A histidine near the end of a helix is the landmark of this site on the divalent-cation tolerance protein CutA. Both chains of the starting antibody Fv reach it, and the rest of the site mixes small nonpolar side chains with arginines and glutamates.

Target sequence: MPDRPVLIMVTTGGRDDAERLGEALVVERLAACCSVVPSVHSFYYWDGQLKREHEALLLVKTVESRSEAVQEYVRSHHDYELPEILQIAVEGGSPAYLKWLEDQVSQRMR

Starting Fv: VH: QVQLVQSGAEVKKPGASVKVSCKASGYNANSLIIHWVRQAPGQGLEYMGWILISNGWTNYAQKFQGRVTMTRDTSISTVYMEVRRLRSDDTAVYYCATISLDLGVWGQGTLVTVSS VL: DIVMTQSPSSLSASVGDRVTITCRASQNVLDLLHWYQHEPGKAPKLLIYAADNLEGGVTSRFSGSGSGTDFTLTISTLQPEDFATYYCLQNLSFPDTFGGGTKVDIK

Computed backbone of the complex, before any changes:
């Protein structure tokens, strides 16, 4: 059974944090690809106050068997009180890309 | 094939600083995370932290935060690790290494001796 | 920090013996546990990565098993060149942490 693709969305305080984490995750072979959206605007209530934040979004493309490791890597390399991490199942995509993605986080080609 | 070559042994007095270099060679040498690990005489391996060569980002284990600085020079694919305010218990062999799911290349080690 | 506890701290065995070394993590480290061989005067050498994957160029006498918190390194037929200290390392949760080491003496 192929390892299922997942997308992990991580919101960071800025572009530099997203880039640092994304590059490290790929170098460590925990992710096949990371993409950074360098500027997002976030709105939410915190302690009864409407917050408006300029943040960045890190999109981590990996497989389900690595998702827990990715989330712990992110948590342990940041001092976030509440890590903004969401996991999304990938229900399909181009077969060649999905195969490439799995191969990048597999250790068969070392 | 990645290789890591470190600078030579050093003798320092307490209170001084030491800067050890680690040159990476091979395909994609500037895309490595370089970890630093030390071993004091008669002791086990102790993890110090890492630096990502491409952009210079660092993470230090808490024990070393504030005394250790890691830097790099991408033009020569070299990482530097500096320990300031040396104490006698900093005497150790210092190693640079790649540590990942599928890599485990270590430098040859650099003996740093701190004695009065 | 995740504490890695190795046992035994040292052992003596004869050439040809099967040797088993264990490593226990204070927290779940998934399969992100690696085994290194360290001979005095040389750099550490990766033997097993991600719990049970044999590093290229390493003799198949070495094998690893386990997941979560309990891990084992096995040397199936001990050889004279296996005199060394062995370390486990977890790199799931920063900072990475080593076990205390297991010194193997060959009689």
């Amino acid at each position: 059974m192929p390892d299922r693709p997942v997308l992990i969305m991580v919101t960071t305080g800025g572009r530099d944090d997203a880039e640092r984490l994304g590059e490290a995750l790929v170098v460590e072979r925990l992710a096949a690809c990371c993409s950074v959206v360098p500027s997002v605007h976030s709105f939410y209530y915190w302690d009864g106050q409407l917050k408006r934040e300029h943040e960045a979004l890190l999109l981590v493309k990996t497989v389900e068997s690595r998702s827990e490791a990715v989330q712990e890597y992110v948590r342990s390399h940041h001092d976030y009180e509440l890590p903004e991490i969401l996991q999304i199942a990938v229900e399909g995509g181009s077969p060649a890309y999905l195969k490439w993605l799995e191969d990048q986080v597999s250790q068969r080609m070392r | 094939q990645v290789q890591l070559v470190q600078s030579g042994a050093e003798v320092k007095k307490p209170g001084a600083s030491v800067k050890v270099s680690c040159k990476a060679s091979g395909y994609n040498a500037n895309s490595l995370i370089i970890h630093w690990v030390r071993q004091a005489p008669g002791q086990g391996l102790e993890y110090m932290g890492w630096i990502l060569i491409s952009n210079g980002w660092t993470n230090y284990a808490q024990k070393f935060q504030g005394r250790v600085t890691m830097t790099r020079d991408t033009s020569i694919s070299t990482v530097y690790m500096e320990v300031r305010r040396l104490r006698s218990d900093d005497t150790a062999v210092y190693y640079c290494a790649t540590i990942s799911l599928d890599l485990g290349v270590w430098g040859q080690g650099t003996l740093v001796t701190v004695s009065s | 920090d995740i504490v890695m506890t190795q046992s035994p701290s040292s052992l003596s065995a004869s050439v040809g013996d099967r040797v088993t070394i264990t490593c226990r993590a204070s927290q779940n480290v998934l399969d992100l546990l690696h085994w290194y061989q360290h001979e005095p005067g040389k750099a550490p050498k990766l033997l097993i990565y991600a719990a049970d994957n044999l590093e290229g160029g390493v003799t198949s006498r070495f094998s690893g098993s386990g997941s979560g918190t309990d891990f084992t390194l096995t040397i199936s037929t001990l050889q004279p060149e296996d005199f060394a200290t062995y370390y486990c390392l977890q790199n799931l949760s920063f900072p990475d942490t080593f076990g205390g080491g297991t010194k193997v003496d060959i009689k």

Every structure and binding effect described here is predicted by computation, not measured. Numbering runs sequentially along each chain, without an antibody scheme.

At the start, heavy-chain CDR-H1 and CDR-H2 lie against the target helix spanning R20 to E28, while CDR-H3 reaches target R29 and the C-terminal tail. The light chain follows a second target helix, from R66 to that histidine, H77.

## Variant 1

With heavy-chain W57->D, predicted binding weakens sharply. This CDR-H2 tryptophan rests against target R20, and the variant has no reliable bound arrangement. Aspartate could in principle pair with arginine, so the result suggests that the broad ring matters more than a complementary charge.

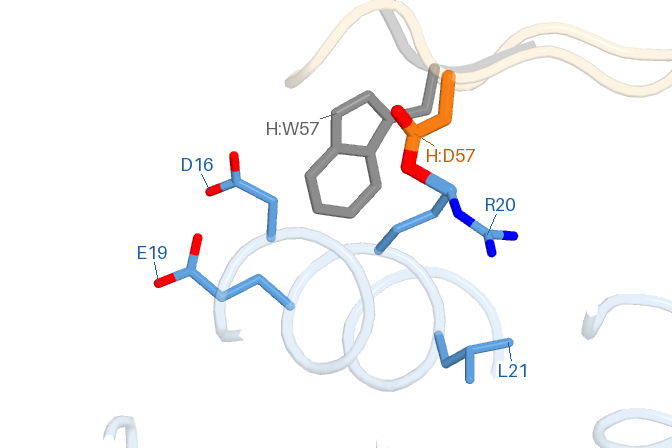
Heavy-chain W57->D near target R20 and L21, with the old side chain gray, the new one orange and target residues blue. The close-ups each come from a single predicted structure, whose polar contacts are dashed; the discussion ignores those that don't recur across predictions.

## Variant 2

With heavy-chain I33->P/S54->W and light-chain E55->Y/N91->L, the modelled association seems to deteriorate greatly. Heavy-chain I33 had covered target A24, V27 and E28, and S54 had hydrogen-bonded to target E23. Light-chain E55 had paired with target R110, while N91 had no stable partner. Several interactions are put at risk together, and the variant cannot be placed with confidence, so no single cause emerges.

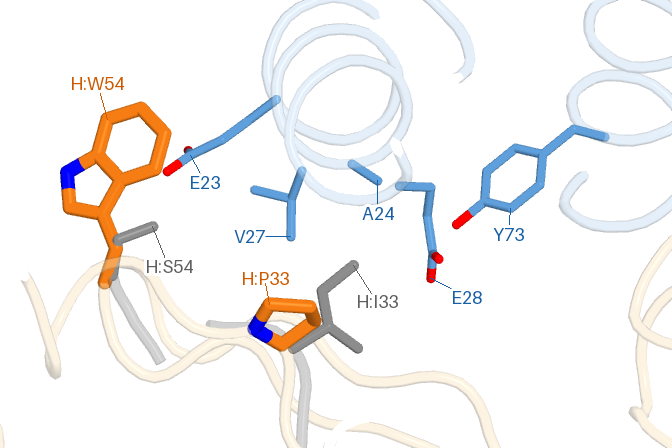
Heavy-chain I33->P/S54->W, overlaid on the earlier pose, near target E23, A24, V27 and E28.

## Variant 3

There is reason to expect that heavy-chain W57->E makes binding much weaker. Glutamate reaches farther than aspartate, yet again no dependable complex emerges. Extra length apparently does not let an acid replace the ring lying against target R20.

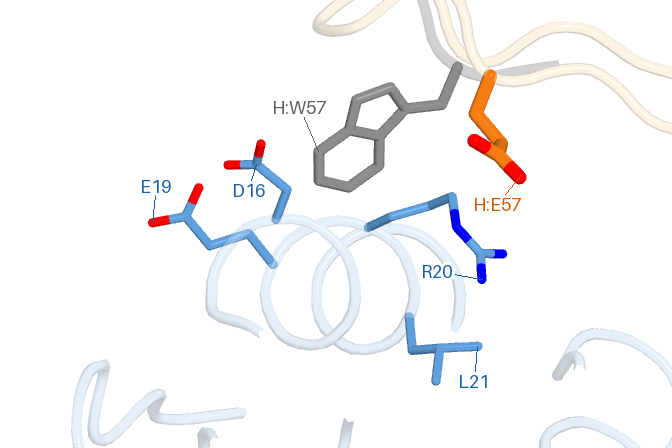
Heavy-chain W57->E near target D16, E19, R20 and L21.

## Variant 4

With light-chain D31->N, predicted binding improves, and this becomes the working design. The CDR-L1 residue gives up its salt bridge to target R66 and finds no lasting replacement. Elsewhere, heavy-chain L52 gains contact with target V27 and heavy-chain N59 with target H77, while heavy-chain S100 leaves target E28. The salt bridge may be worth less than this adjusted fit.

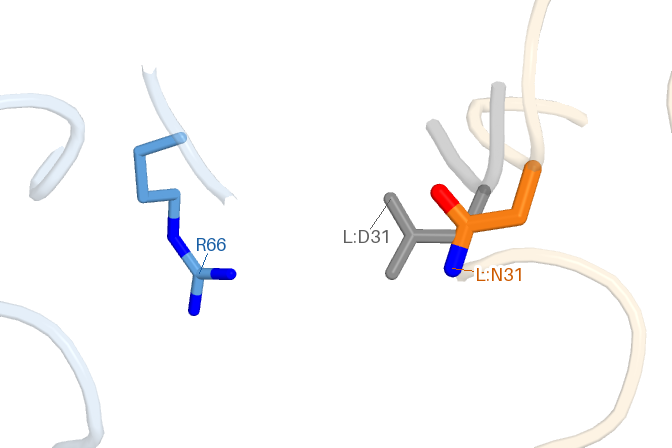
Light-chain D31->N beside target R66.

## Variant 5

With heavy-chain G104->D, the computed association seems to improve, and the substitution is kept. The CDR-H3 glycine only grazed target R110, and the aspartate only grazes target R108, although heavy-chain L101 now meets target R66. Negative charge near the arginine-rich tail plausibly helps, but direct contacts explain little.

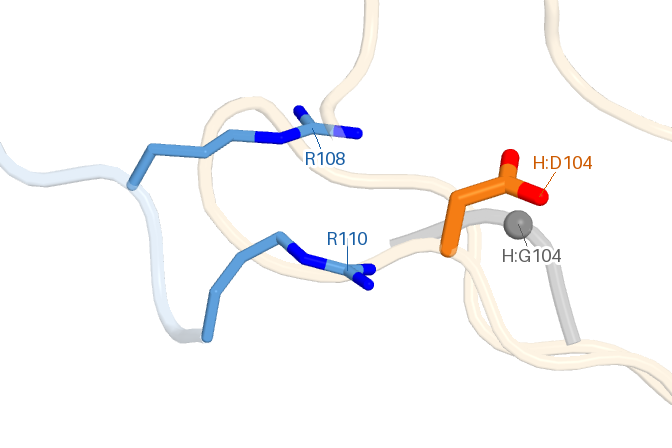
Heavy-chain G104->D near target R108 and R110.

## Variant 6

Light-chain F94->N is expected to make binding weaker. In CDR-L3, asparagine retains the backbone hydrogen bond to target S76 and the contacts with S76 and H77, even adding a bond to the S76 backbone. However, target H77 loses its hydrogen bond with heavy-chain W50 and its contact with heavy-chain N59. The phenyl ring may help organize both chains around the histidine.

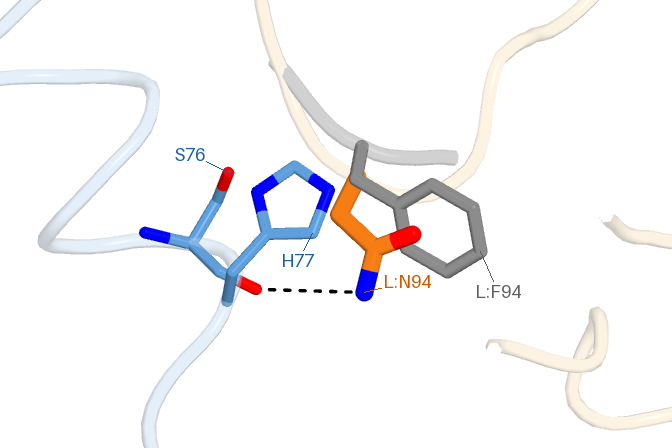
Light-chain F94->N beside target S76 and H77.

## Variant 7

With heavy-chain W57->Y/N59->G/S100->G and light-chain Y49->D, predicted binding falls steeply, leaving no trustworthy pose. In the working design, heavy-chain W57 spans target R20, L21, A24 and H77, with N59 also against the histidine. Target R108 is held by the heavy-chain S100 backbone and the light-chain framework residue Y49. Every substitution shrinks a side chain and the glycines may loosen the loops, but these effects cannot be separated.

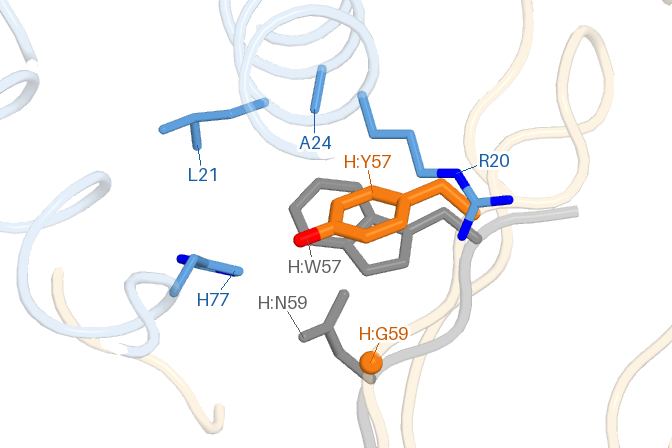
Heavy-chain W57->Y/N59->G near target R20, L21, A24 and H77.

## Variant 8

With heavy-chain I99->E, the modelled association appears to deteriorate severely, and no convincing complex forms. The CDR-H3 isoleucine makes only glancing contact with target E28. Glutamate might repel that acid or disturb the packing that supports the loop.

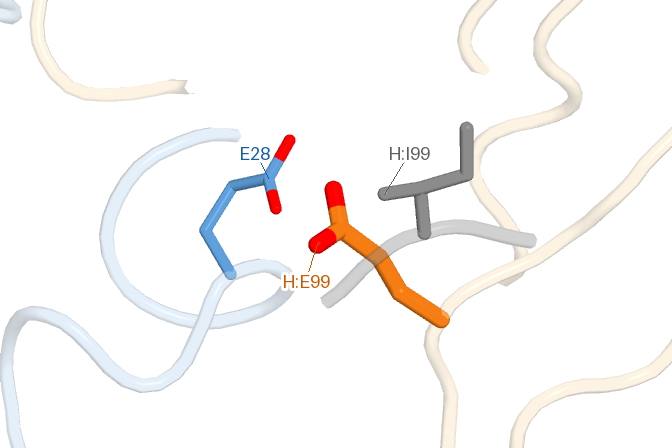
Heavy-chain I99->E, overlaid on the earlier pose, near target E28.

## Variant 9

There is reason to expect that heavy-chain N55->H/L101->Y/D102->E with light-chain Y49->W makes binding weaker. Heavy-chain H55 trades a hydrogen bond to target E23 for one to D16 and touches R20. Heavy-chain Y101 loses the contact with target R66 and the backbone bond to R108. Heavy-chain E102 keeps the salt bridge to target R29 but releases R108 and M109, while light-chain W49 contacts target Q107 as well as R108. A looser CDR-H3 grip on the tail is a plausible cause, though no substitution is isolated.

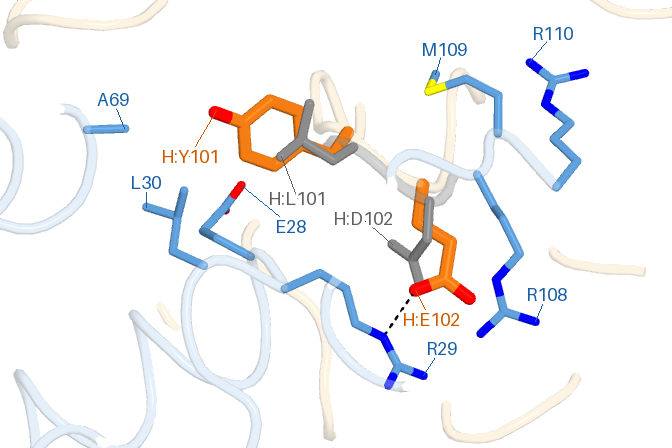
Heavy-chain L101->Y/D102->E near target E28, R29, R108 and M109.

## Variant 10

With heavy-chain W50->Q/I53->V/L103->I and light-chain L92->Y, predicted binding improves, and all four enter the working design. Light-chain Y92 lies against target A69 and E72, as leucine did. Heavy-chain Q50 gives up the hydrogen bond and close packing with target H77, heavy-chain I103 eases away from target M109, and heavy-chain position 53 still has no steady partner.

Heavy-chain D102 gains a hydrogen bond to the target M109 backbone, but heavy-chain N55 loses its bond to target E23 and heavy-chain L101 leaves target R66. These mixed changes do not clearly explain the gain, which belongs to the set as a whole.

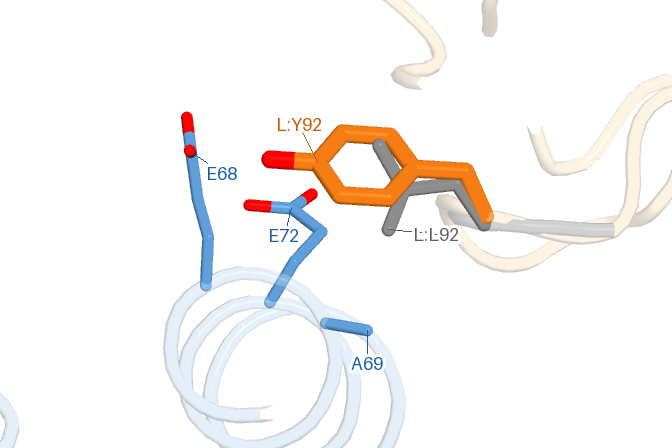
Light-chain L92->Y near target E68, A69 and E72.

## Variant 11

With heavy-chain L52->D, the computed association seems to worsen greatly, with no well-defined binding mode. The CDR-H2 leucine had nestled against target E23 and A24. Aspartate removes nonpolar surface and would put an acid beside an acid, probably a double penalty.

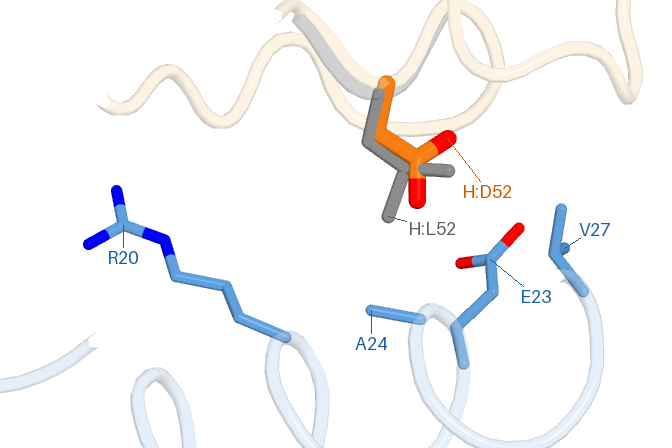
Heavy-chain L52->D, overlaid on the earlier pose, near target E23 and A24.

## Variant 12

Light-chain L30->F can be expected to weaken binding. Leucine in CDR-L1 touches target E68 and A69, whereas phenylalanine keeps only E68. Heavy-chain L52 also loses target A24, suggesting that the bulkier ring shifts how the Fv sits.

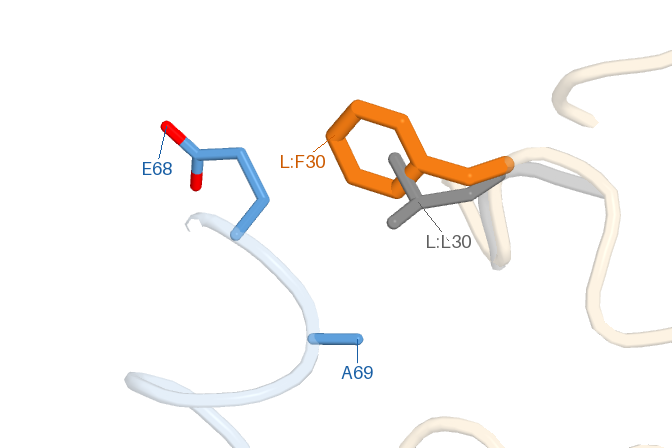
Light-chain L30->F beside target E68 and A69.

## Variant 13

With heavy-chain W57->Y/L101->P and light-chain Y49->F/Y92->H, predicted binding weakens drastically, and the pose becomes uncertain. Heavy-chain W57 by now reaches target H78 as well as R20, L21, A24 and H77, a span that tyrosine may not cover. Proline could distort the backbone through which heavy-chain L101 bonds to target R108. The light-chain substitutions alter rings lying on target R108, A69 and E72, so any of the four could contribute.

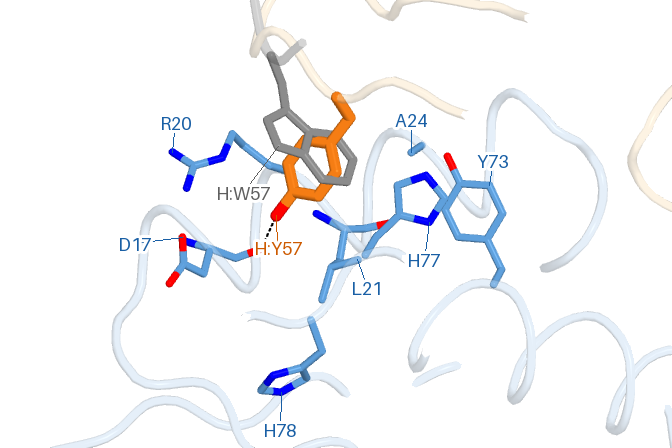
Heavy-chain W57->Y near target R20, L21, A24, H77 and H78.

## Variant 14

With heavy-chain S54->N and light-chain E55->Y/S93->R/F94->Q, the modelled association seems to deteriorate sharply, and no reliable placement is found. Heavy-chain S54 and light-chain S93 had hydrogen-bonded to target E23 and E72 respectively, where larger replacements may not fit. The light chain also loses the charge that paired with target R108 and R110 and the ring that covered target S76 and H77. The cost of each change is unknown.

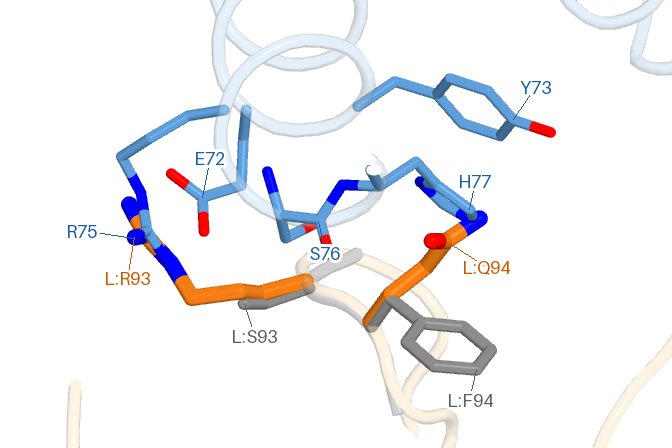
Light-chain S93->R/F94->Q, overlaid on the earlier pose, near target E72, S76 and H77.

## Variant 15

There is reason to expect that heavy-chain W57->Y/S100->R with light-chain Y49->A/F94->Y makes binding far weaker. Without a credible complex, only the former contacts offer clues. The heavy-chain ring bridging both target helices shrinks, and the light-chain ring against target S76 and H77 gains a hydroxyl. Target R108 would lose an aromatic neighbor and face a possibly repulsive arginine. Tyrosine at heavy-chain position 57 is again suspect, but is never tested alone.

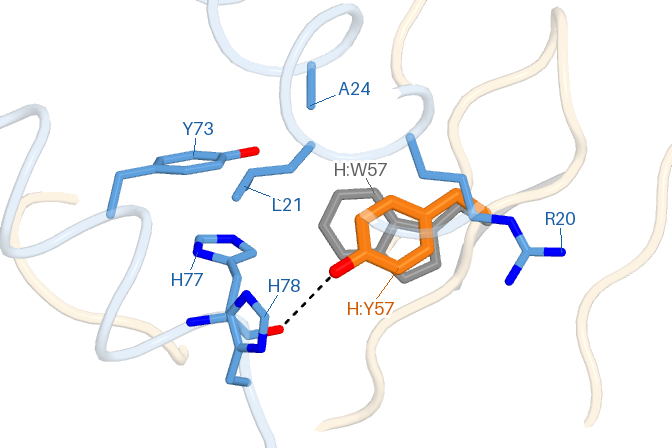
Heavy-chain W57->Y near target R20, A24, Y73 and H77.

## The resulting design

Variant 10 is the best design overall, with predicted binding far better than at the start and a confidently modelled interface. It carries heavy-chain W50->Q/I53->V/L103->I/G104->D and light-chain D31->N/L92->Y.

Final Fv: VH: QVQLVQSGAEVKKPGASVKVSCKASGYNANSLIIHWVRQAPGQGLEYMGQILVSNGWTNYAQKFQGRVTMTRDTSISTVYMEVRRLRSDDTAVYYCATISLDIDVWGQGTLVTVSS VL: DIVMTQSPSSLSASVGDRVTITCRASQNVLNLLHWYQHEPGKAPKLLIYAADNLEGGVTSRFSGSGSGTDFTLTISTLQPEDFATYYCLQNYSFPDTFGGGTKVDIK

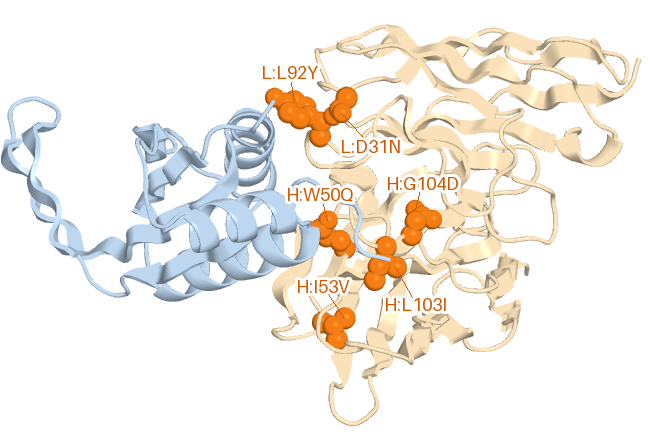
The whole final complex, with the target pale blue, the binder pale orange and side chains that differ from the start as orange spheres.

Against the target's helices, the predictions favor well-fitted nonpolar side chains: tryptophan at heavy-chain 57 bridging target R20 and H77, leucine at heavy-chain 52 over target E23 and A24, phenylalanine at light-chain 94 beside target H77, and leucine at light-chain 30 on target E68 and A69. Heavy-chain I33 and light-chain Y92 add packing, while heavy-chain S54 and light-chain S93 offer small hydrogen-bonding groups to target glutamates, though these four are varied only in combinations.

Near target R29 and the tail, the predictions favor acids at heavy-chain 102 and 104 and light-chain 55, with light-chain Y49 and the CDR-H3 backbone holding target R108. Of these, only the aspartate at 104 is tested alone. Charge pairing is not favored everywhere, since neutral asparagine is preferred at light-chain 31 despite the lost salt bridge. The predictions argue against acids at heavy-chain 52, 57 and 99, a bulky ring at light-chain 30, and a small amide in place of the ring at light-chain 94.